# Fitting a minibinder to a DUF4298 protein

The surface this binder covers is mostly helical, with exposed tryptophans, several acidic side chains and, at one end, a hydrophobic patch beside an arginine. It belongs to a DUF4298 domain-containing protein from Pasteurellaceae. Every structure and change in binding described here is a prediction, not a measurement.

Target sequence: MQSKIQQAQDNYGRLLELQKKLADSIKDWQEAAKLAKELETFYQQPEWIELHDNSDSYAIDTKGNFSVLSEDAIWNALWEQKELAGEVADIAINILRNK

Starting binder, 79 residues: SARRNYLYFLYNYVNGIAAATADGIFERGLDREEDVDFLRELVSLIRQLLEASKNENVKEAEKIAGETLDLIAAYLASQ

Predicted complex (target, then binder):
Amino acid sequence: MQSKIQQAQDNYGRLLELQKKLADSIKDWQEAAKLAKELETFYQQPEWIELHDNSDSYAIDTKGNFSVLSEDAIWNALWEQKELAGEVADIAINILRNK
Amino acid sequence: SARRNYLYFLYNYVNGIAAATADGIFERGLDREEDVDFLRELVSLIRQLLEASKNENVKEAEKIAGETLDLIAAYLASQ
């Protein structure tokens, strides 16, 4: 009986920690959505193909990331953002779904 | 590329209709089990559409887009 109470106490503490991290992450979600929209606009501009074809003409500090002038960098990031959002939406509906 | 632009357009078209429908449900709240069941099916189809689109599978993306629009139409007709 005491071990069951202690387990519930530990689970509660872990839940509170996770809830604080999730609440803090909402601002990151909002910023990521804004960044994703800006990158979508950049990637879909008519000039992007010319930028891609002439990518060697630009000195870009990629800071260890793929270049935004590469064919796949922005494409993969935009779909990854949507995939993460879909996973979160499924989890959120399950939590909100109750009797 | 033209294929990628098309897949973006297709996704945005389908998702725009899906989002408008879901907004109506969220404004009422999630009290109706029919609405929750619909949202779960909708999210499942949207996630399949995302997978097909990322993989540039145009035929699969078009099939799932049609299934998603059919689900929405059936839901709206039942309201």
């Amino acid at each position: 009986m005491q071990s069951k109470i202690q387990q519930a106490q530990d689970n509660y503490g872990r839940l509170l920690e996770l809830q604080k991290k999730l609440a803090d992450s909402i601002k990151d979600w909002q910023e990521a959505a804004k960044l994703a929209k800006e990158l979508e606009t950049f990637y879909q501009q008519p000039e992007w193909i010319e930028l891609h074809d002439n990518s060697d003409s630009y000195a870009i500090d990629t800071k260890g990331n793929f270049s935004v002038l590469s064919e796949d960098a922005i494409w993969n990031a935009l779909w990854e953002q949507k995939e993460l959002a879909g996973e979160v939406a499924d989890i959120a509906i399950n939590i909100l779904r109750n009797k | 590329s033209a294929r990628r632009n098309y897949l973006y357009f297709l996704y945005n078209y389908v998702n725009g209709i899906a989002a408008a429908t879901a907004d109506g449900i969220f404004e009422r709240g999630l009290d109706r089990e029919e609405d929750v069941d619909f949202l779960r099916e909708l999210v499942s189809l949207i996630r399949q559409l995302l997978e097909a689109s990322k993989n540039e599978n145009v035929k699969e993306a078009e099939k799932i887009a049609g299934e998603t629009l059919d689900l929405i139409a059936a839901y709206l007709a039942s309201q």

All mutations are in the binder. Each mutant is made from, and compared with, the baseline, meaning the best design so far. Mutations carry forward only where stated.

## The charged contacts and the tryptophan patch

What happens with leucine in place of both Arg4 and Lys54?

Result: The mutant scores far below the baseline. Arg4, in helix 1, forms a salt bridge with target Asp72, and Lys54, in helix 2, forms one with target Glu83. Leucine can make neither, a plausible cost, although the mutant has no reliable modelled pose.

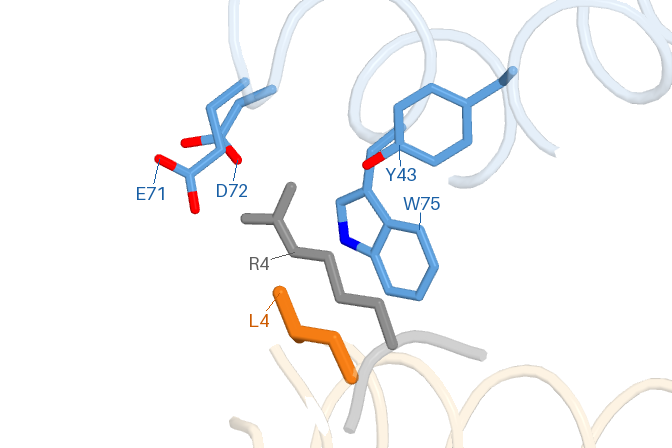
Leucine in place of Arg4 near target Tyr43, Asp72 and Trp75, with the old side chain gray, the new one orange and target residues blue. These views use one predicted model apiece and draw its polar contacts as dashes; some don't hold up in repeat predictions, and the text doesn't count them.

What about phenylalanine in place of Arg4 and tryptophan in place of Arg40?

Result: The pair is predicted to weaken binding. Arg4 hydrogen-bonds to target Tyr43 and the Glu71 backbone, which phenylalanine cannot do. Arg40, in helix 2, lies against target Ile93 and Arg97. Where the new rings settle is uncertain.

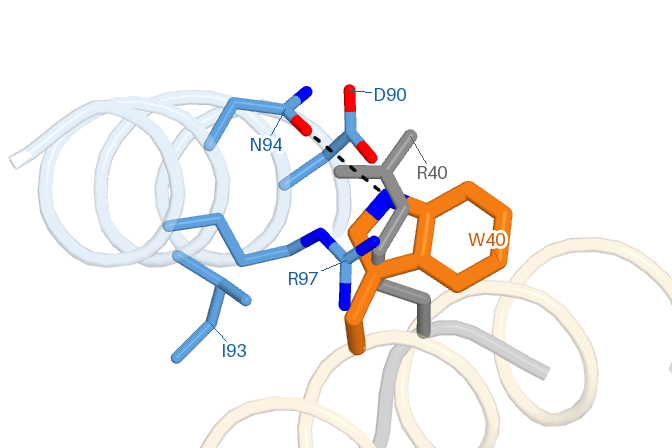
Tryptophan in place of Arg40, near target Ile93, Asn94 and Arg97.

How does the binder fare with tryptophan in place of Tyr11 and isoleucine in place of Lys54?

Result: It scores far below the baseline. Both original residues rest on target Trp79, Tyr11 reaching it from helix 1. Added bulk or the missing Lys54 charge could be responsible, but there is no dependable structure to consult.

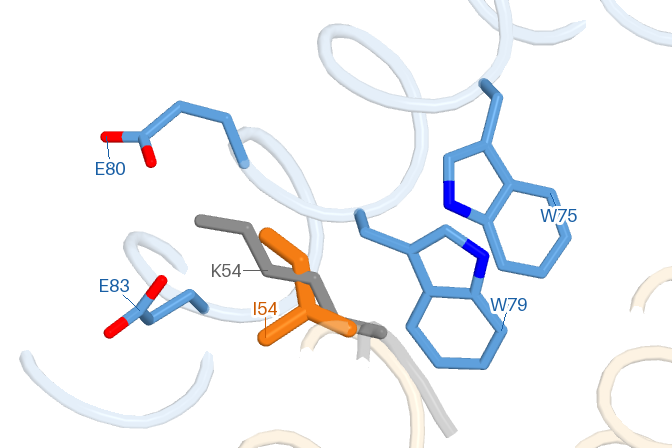
Isoleucine in place of Lys54, beside target Trp79 and Glu83.

What follows from isoleucine in place of Ser53 and proline in place of Leu76?

Result: Predicted binding is essentially unchanged. Ser53, in helix 2, touches target Trp79, and isoleucine also reaches Trp75. Position 76, in helix 3, has no lasting target contact either way. Elsewhere, binder Leu50 gains contact with target Glu83 while binder Glu33 loses its salt bridge to target Arg97, so gains and losses may cancel.

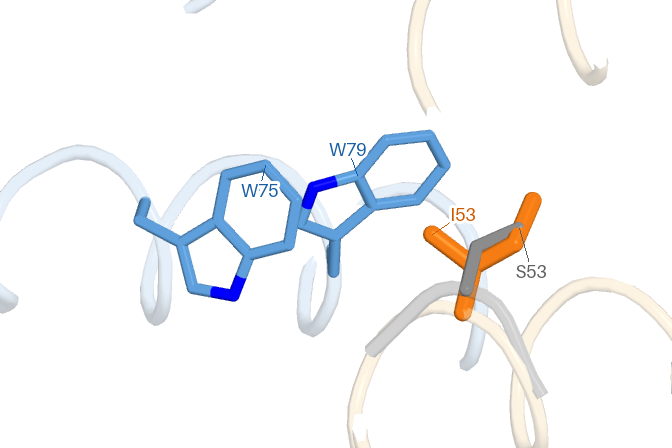
Isoleucine in place of Ser53, with target Trp75 and Trp79.

And threonine in place of Ser53, with glutamate in place of Lys54?

Result: These mutations are predicted to destabilize the complex. The new contacts are unclear, but an acid replaces the partner of target Glu83, so attraction may turn into repulsion.

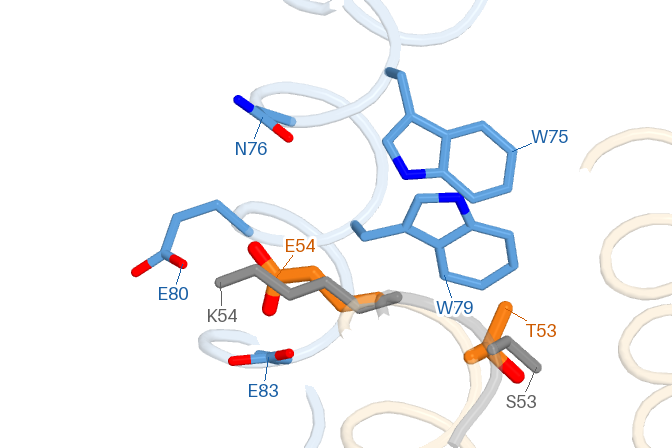
Threonine in place of Ser53 and glutamate in place of Lys54, near target Trp79 and Glu83.

What is the effect of tryptophan in place of Leu7 and threonine in place of Arg40?

Result: The mutant scores below the baseline. Leu7, in helix 1, sits against target Trp75, where a large ring may not fit, and Arg40 hydrogen-bonds to target Asn94. With two mutations and no trustworthy pose, neither can be singled out.

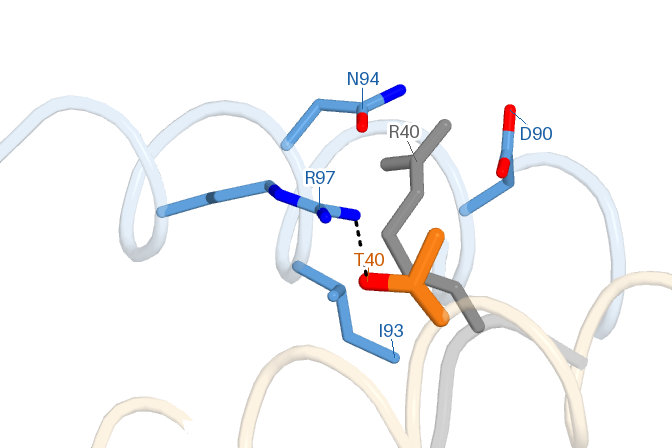
Threonine in place of Arg40, near target Ile93, Asn94 and Arg97.

What comes of asparagine in place of Arg47 and leucine in place of Lys54?

Result: Binding is predicted to weaken sharply. The original helix 2 residues form salt bridges with target Asp90 and Glu83, respectively. Removing both charges probably matters on this acidic stretch, though the mutant cannot be placed with confidence.

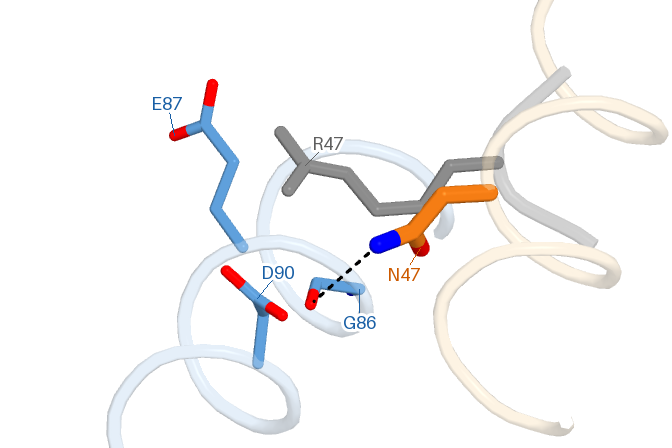
Asparagine in place of Arg47, with target Gly86, Glu87 and Asp90.

How about histidine in place of Arg4 and lysine in place of Arg47?

Result: This pair scores far below the baseline. Its binding geometry is unresolved. Histidine is shorter than arginine and mostly neutral, while lysine keeps the charge without the broad hydrogen-bonding group, so the links to target Asp72 and Asp90 may suffer.

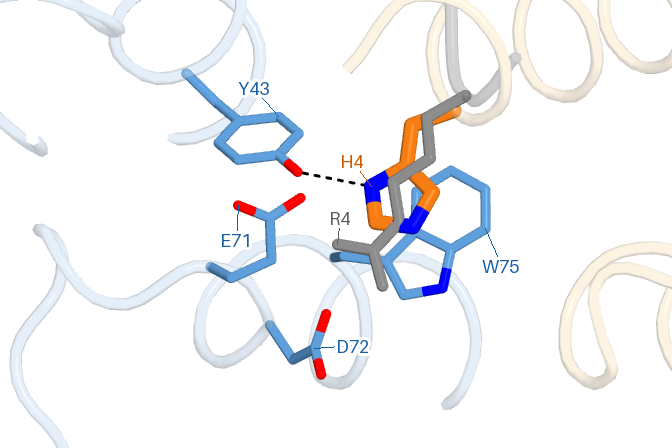
Histidine in place of Arg4, near target Tyr43, Glu71 and Asp72.

What do lysine in place of Leu50 and valine in place of Ser53 do?

Result: They are predicted to destabilize the complex greatly. Leu50, in helix 2, nestles against target Trp79 and Lys82. No firm pose emerges, but a positive charge could be unwelcome in a packed site beside another lysine.

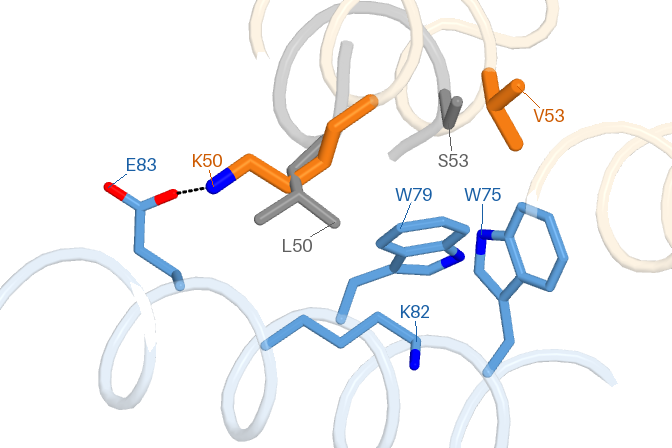
Lysine in place of Leu50 and valine in place of Ser53, near target Trp79 and Lys82.

What does arginine in place of Lys54 do alone?

Result: The mutant scores about level with the baseline. Arginine keeps the contact with target Trp79 and the salt bridge to Glu83, and adds a bridge to target Glu80. That brings no clear benefit, which suggests either positive side chain serves.

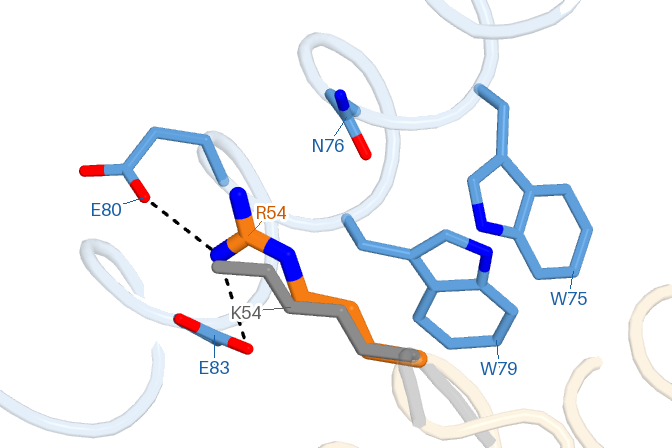
Arginine in place of Lys54, with target Trp79, Glu80 and Glu83.

What happens with proline in place of Leu7 and methionine in place of Leu50?

Result: Weaker binding is predicted. The leucines cover target Trp75 and Trp79, respectively. Proline may distort helix 1, and flexible methionine may fit less snugly, but the modelled complex is too uncertain to tell.

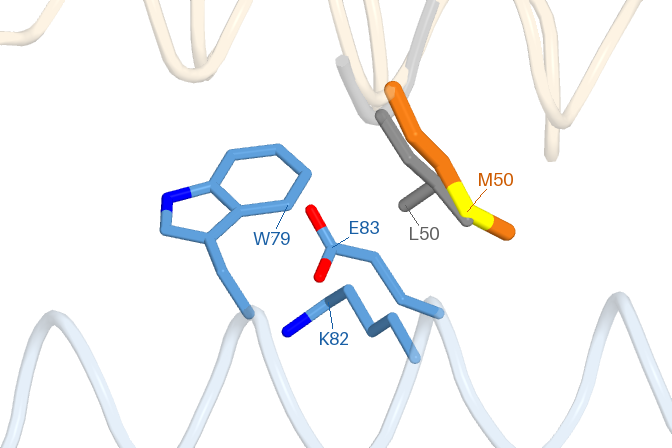
Methionine in place of Leu50, near target Trp79, Lys82 and Glu83.

## Helix 1 and the target's aromatic residues

How does leucine in place of Tyr8 fare?

Result: It scores far above the baseline and is carried forward. Tyr8 contacts target Trp75, Leu78 and Trp79; leucine keeps these and adds Tyr43 and Gln44. Binder Asn12 gains a hydrogen bond to target Glu40, while helix 2 loses some packing against target Asp90 and Ile93. The smaller hydrophobic side chain probably lets helix 1 seat more closely.

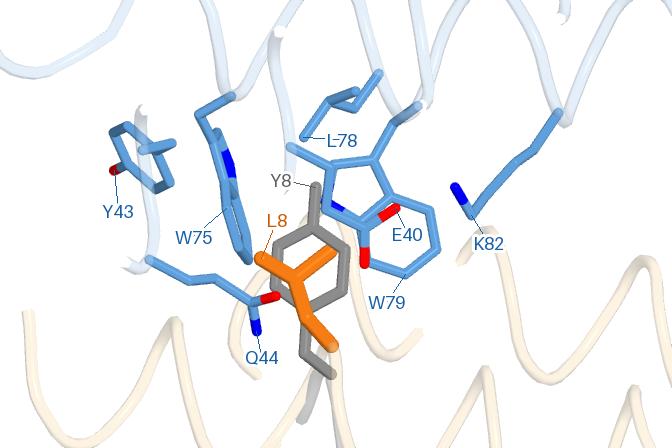
Leucine in place of Tyr8, among target Tyr43, Gln44, Trp75, Leu78 and Trp79.

What about lysine in place of Leu8?

Result: This mutation is predicted to weaken binding greatly. Leu8 occupies a largely hydrophobic pocket on the target. Lysine yields no reliable pose, and the cost of burying its charge is a likely explanation.

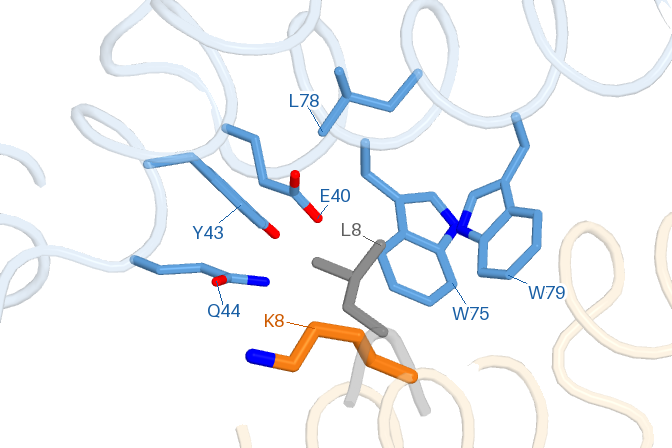
Lysine in place of Leu8, among target Tyr43, Trp75, Leu78 and Trp79.

## Along the target helix from Asp72 to Arg97

What follows from phenylalanine in place of Val36 and threonine in place of Arg40?

Result: The pair is predicted to strengthen binding, and both mutations join the baseline. Val36, in helix 2, touches only target Arg97, whereas phenylalanine also covers Leu96. Threonine merely grazes the target but removes a positive charge from beside Arg97. Either change could help. Threonine also appears in the lower-scoring mutant with binder Trp7, hinting that the tryptophan is the liability there, although the baselines differ.

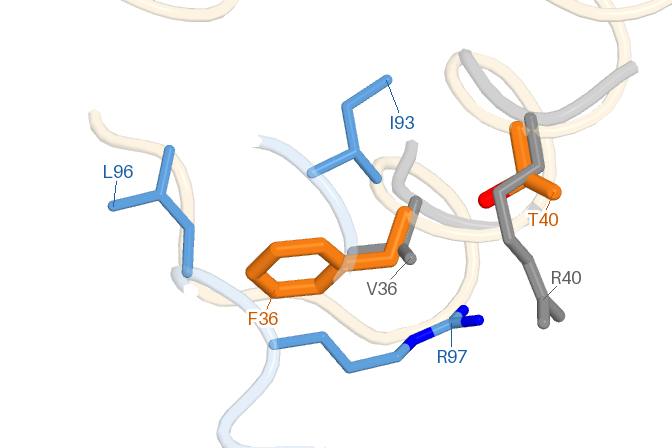
Phenylalanine in place of Val36 and threonine in place of Arg40, with target Ile93, Leu96 and Arg97.

What is the effect of tryptophan in place of Arg4?

Result: The mutant scores far below the baseline. Tryptophan still touches target Tyr43, Glu71, Asp72 and Trp75, but arginine's hydrogen bonds and salt bridge are gone, and binder Glu56 loses contact with Trp75. Packing alone apparently cannot replace this polar network.

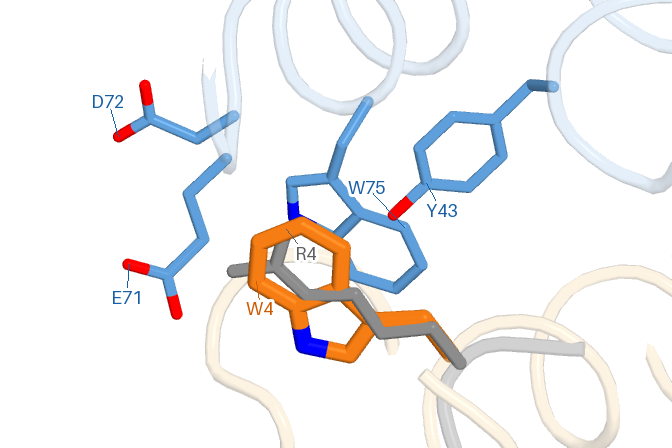
Tryptophan in place of Arg4, with target Tyr43, Glu71, Asp72 and Trp75.

And glutamate in place of Arg47, with aspartate in place of Glu56?

Result: Together they are predicted to destabilize the complex. At position 47, the salt bridge to target Asp90 gives way to two neighbouring negative charges. In the binder's loop, the shorter Asp56 scarcely reaches target Trp75, on which Glu56 rests. Both changes may contribute.

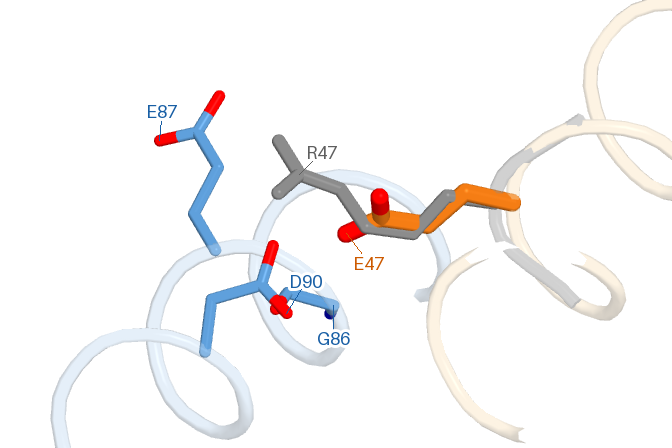
Glutamate in place of Arg47, near target Gly86 and Asp90.

What comes of asparagine in place of Phe9 and isoleucine in place of Leu50?

Result: This mutant scores above the baseline and replaces it. Phe9, in helix 1, has no persistent target contact, whereas asparagine hydrogen-bonds to target Gln44. Isoleucine touches the same target residues as leucine: Trp79, Lys82 and Glu83. The hydrogen bond is the visible difference, but a subtler gain in fit at position 50 is also possible.

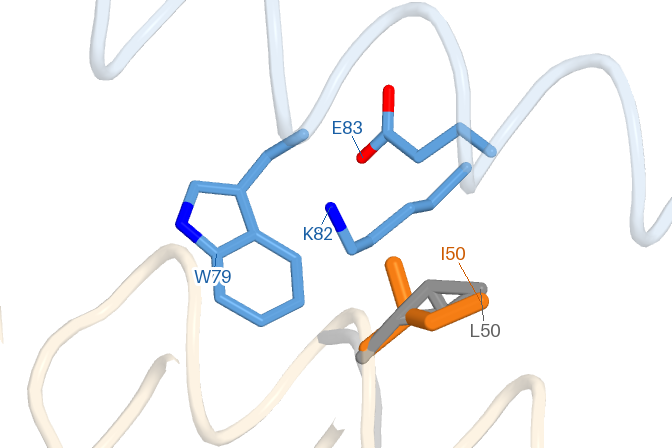
Isoleucine in place of Leu50, with target Trp79, Lys82 and Glu83.

How about arginine in place of Thr40 and tryptophan in place of Arg47?

Result: Binding is predicted to weaken. Tryptophan lies along target Glu83, Gly86 and Glu87 but forfeits the salt bridge to Asp90. Arg40 takes over that bridge and hydrogen-bonds to target Asn94, yet returns a positive charge to the vicinity of target Arg97. The new contacts seem not to cover these costs.

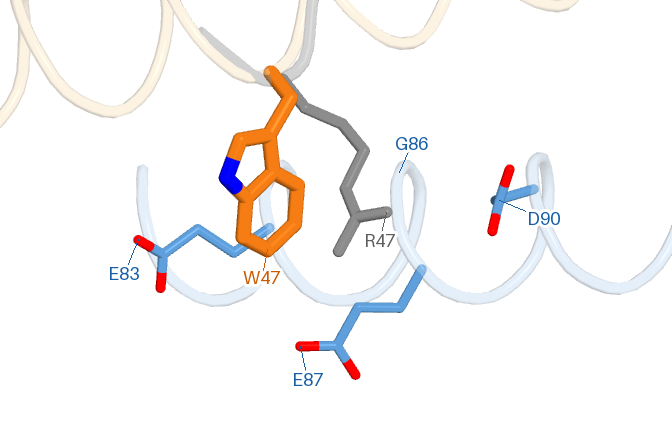
Tryptophan in place of Arg47, near target Glu83, Gly86, Glu87 and Asp90.

What do aspartate in place of Glu33 and methionine in place of Leu39 do?

Result: Predicted binding stays about the same. Both helix 2 positions keep their roles: aspartate retains the salt bridge and backbone hydrogen bond with target Arg97, and methionine, like leucine, leans on target Ile93.

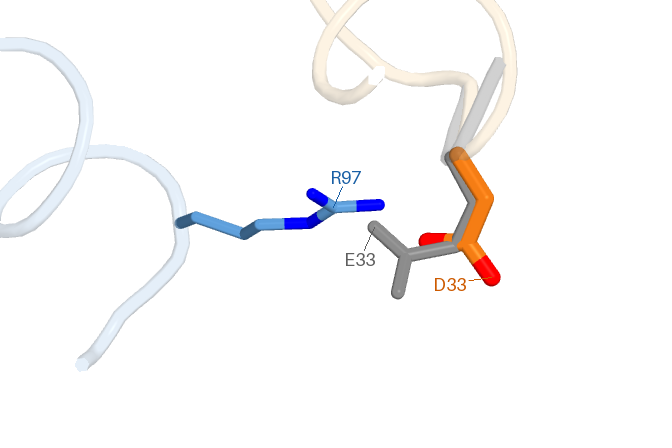
Aspartate in place of Glu33, beside target Arg97.

## The whole interface

The best design carries Leu8, Asn9, Phe36, Thr40 and Ile50. It scores far above the starting binder, and its interface is predicted with confidence.

Final sequence: SARRNYLLNLYNYVNGIAAATADGIFERGLDREEDFDFLTELVSLIRQLIEASKNENVKEAEKIAGETLDLIAAYLASQ

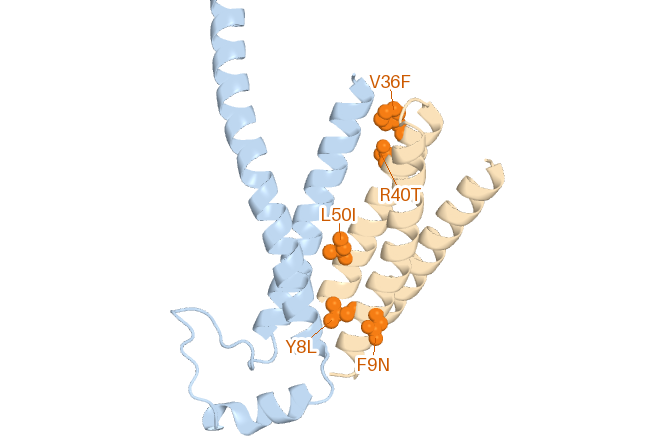
The final complex, with the target pale blue, the binder pale orange and side chains that differ from the start as orange spheres.

On binder helix 1, the predictions favor arginine at position 4, bonding to target Tyr43, Glu71 and Asp72, and a compact hydrophobic leucine at position 8. Single mutations support both choices. Binder Leu7 and Tyr11 cover the target's tryptophans, while Asn9 and Asn12 supply hydrogen bonds nearby.

On helix 2, the evidence comes mostly from paired mutations and is less specific. It favors arginine at 47 facing target Asp90, a branched hydrophobic residue at 50 against target Trp79, and lysine or arginine at 54 facing target Glu83. Around target Leu96 and Arg97, the preferred combination is phenylalanine at 36 with a small neutral residue at 40, and either acid serves at 33.

The predictions argue against trading the positive side chains at 4, 47 and 54 for neutral or acidic ones, putting lysine into the packed sites at 8 and 50, and placing tryptophan or proline at 7.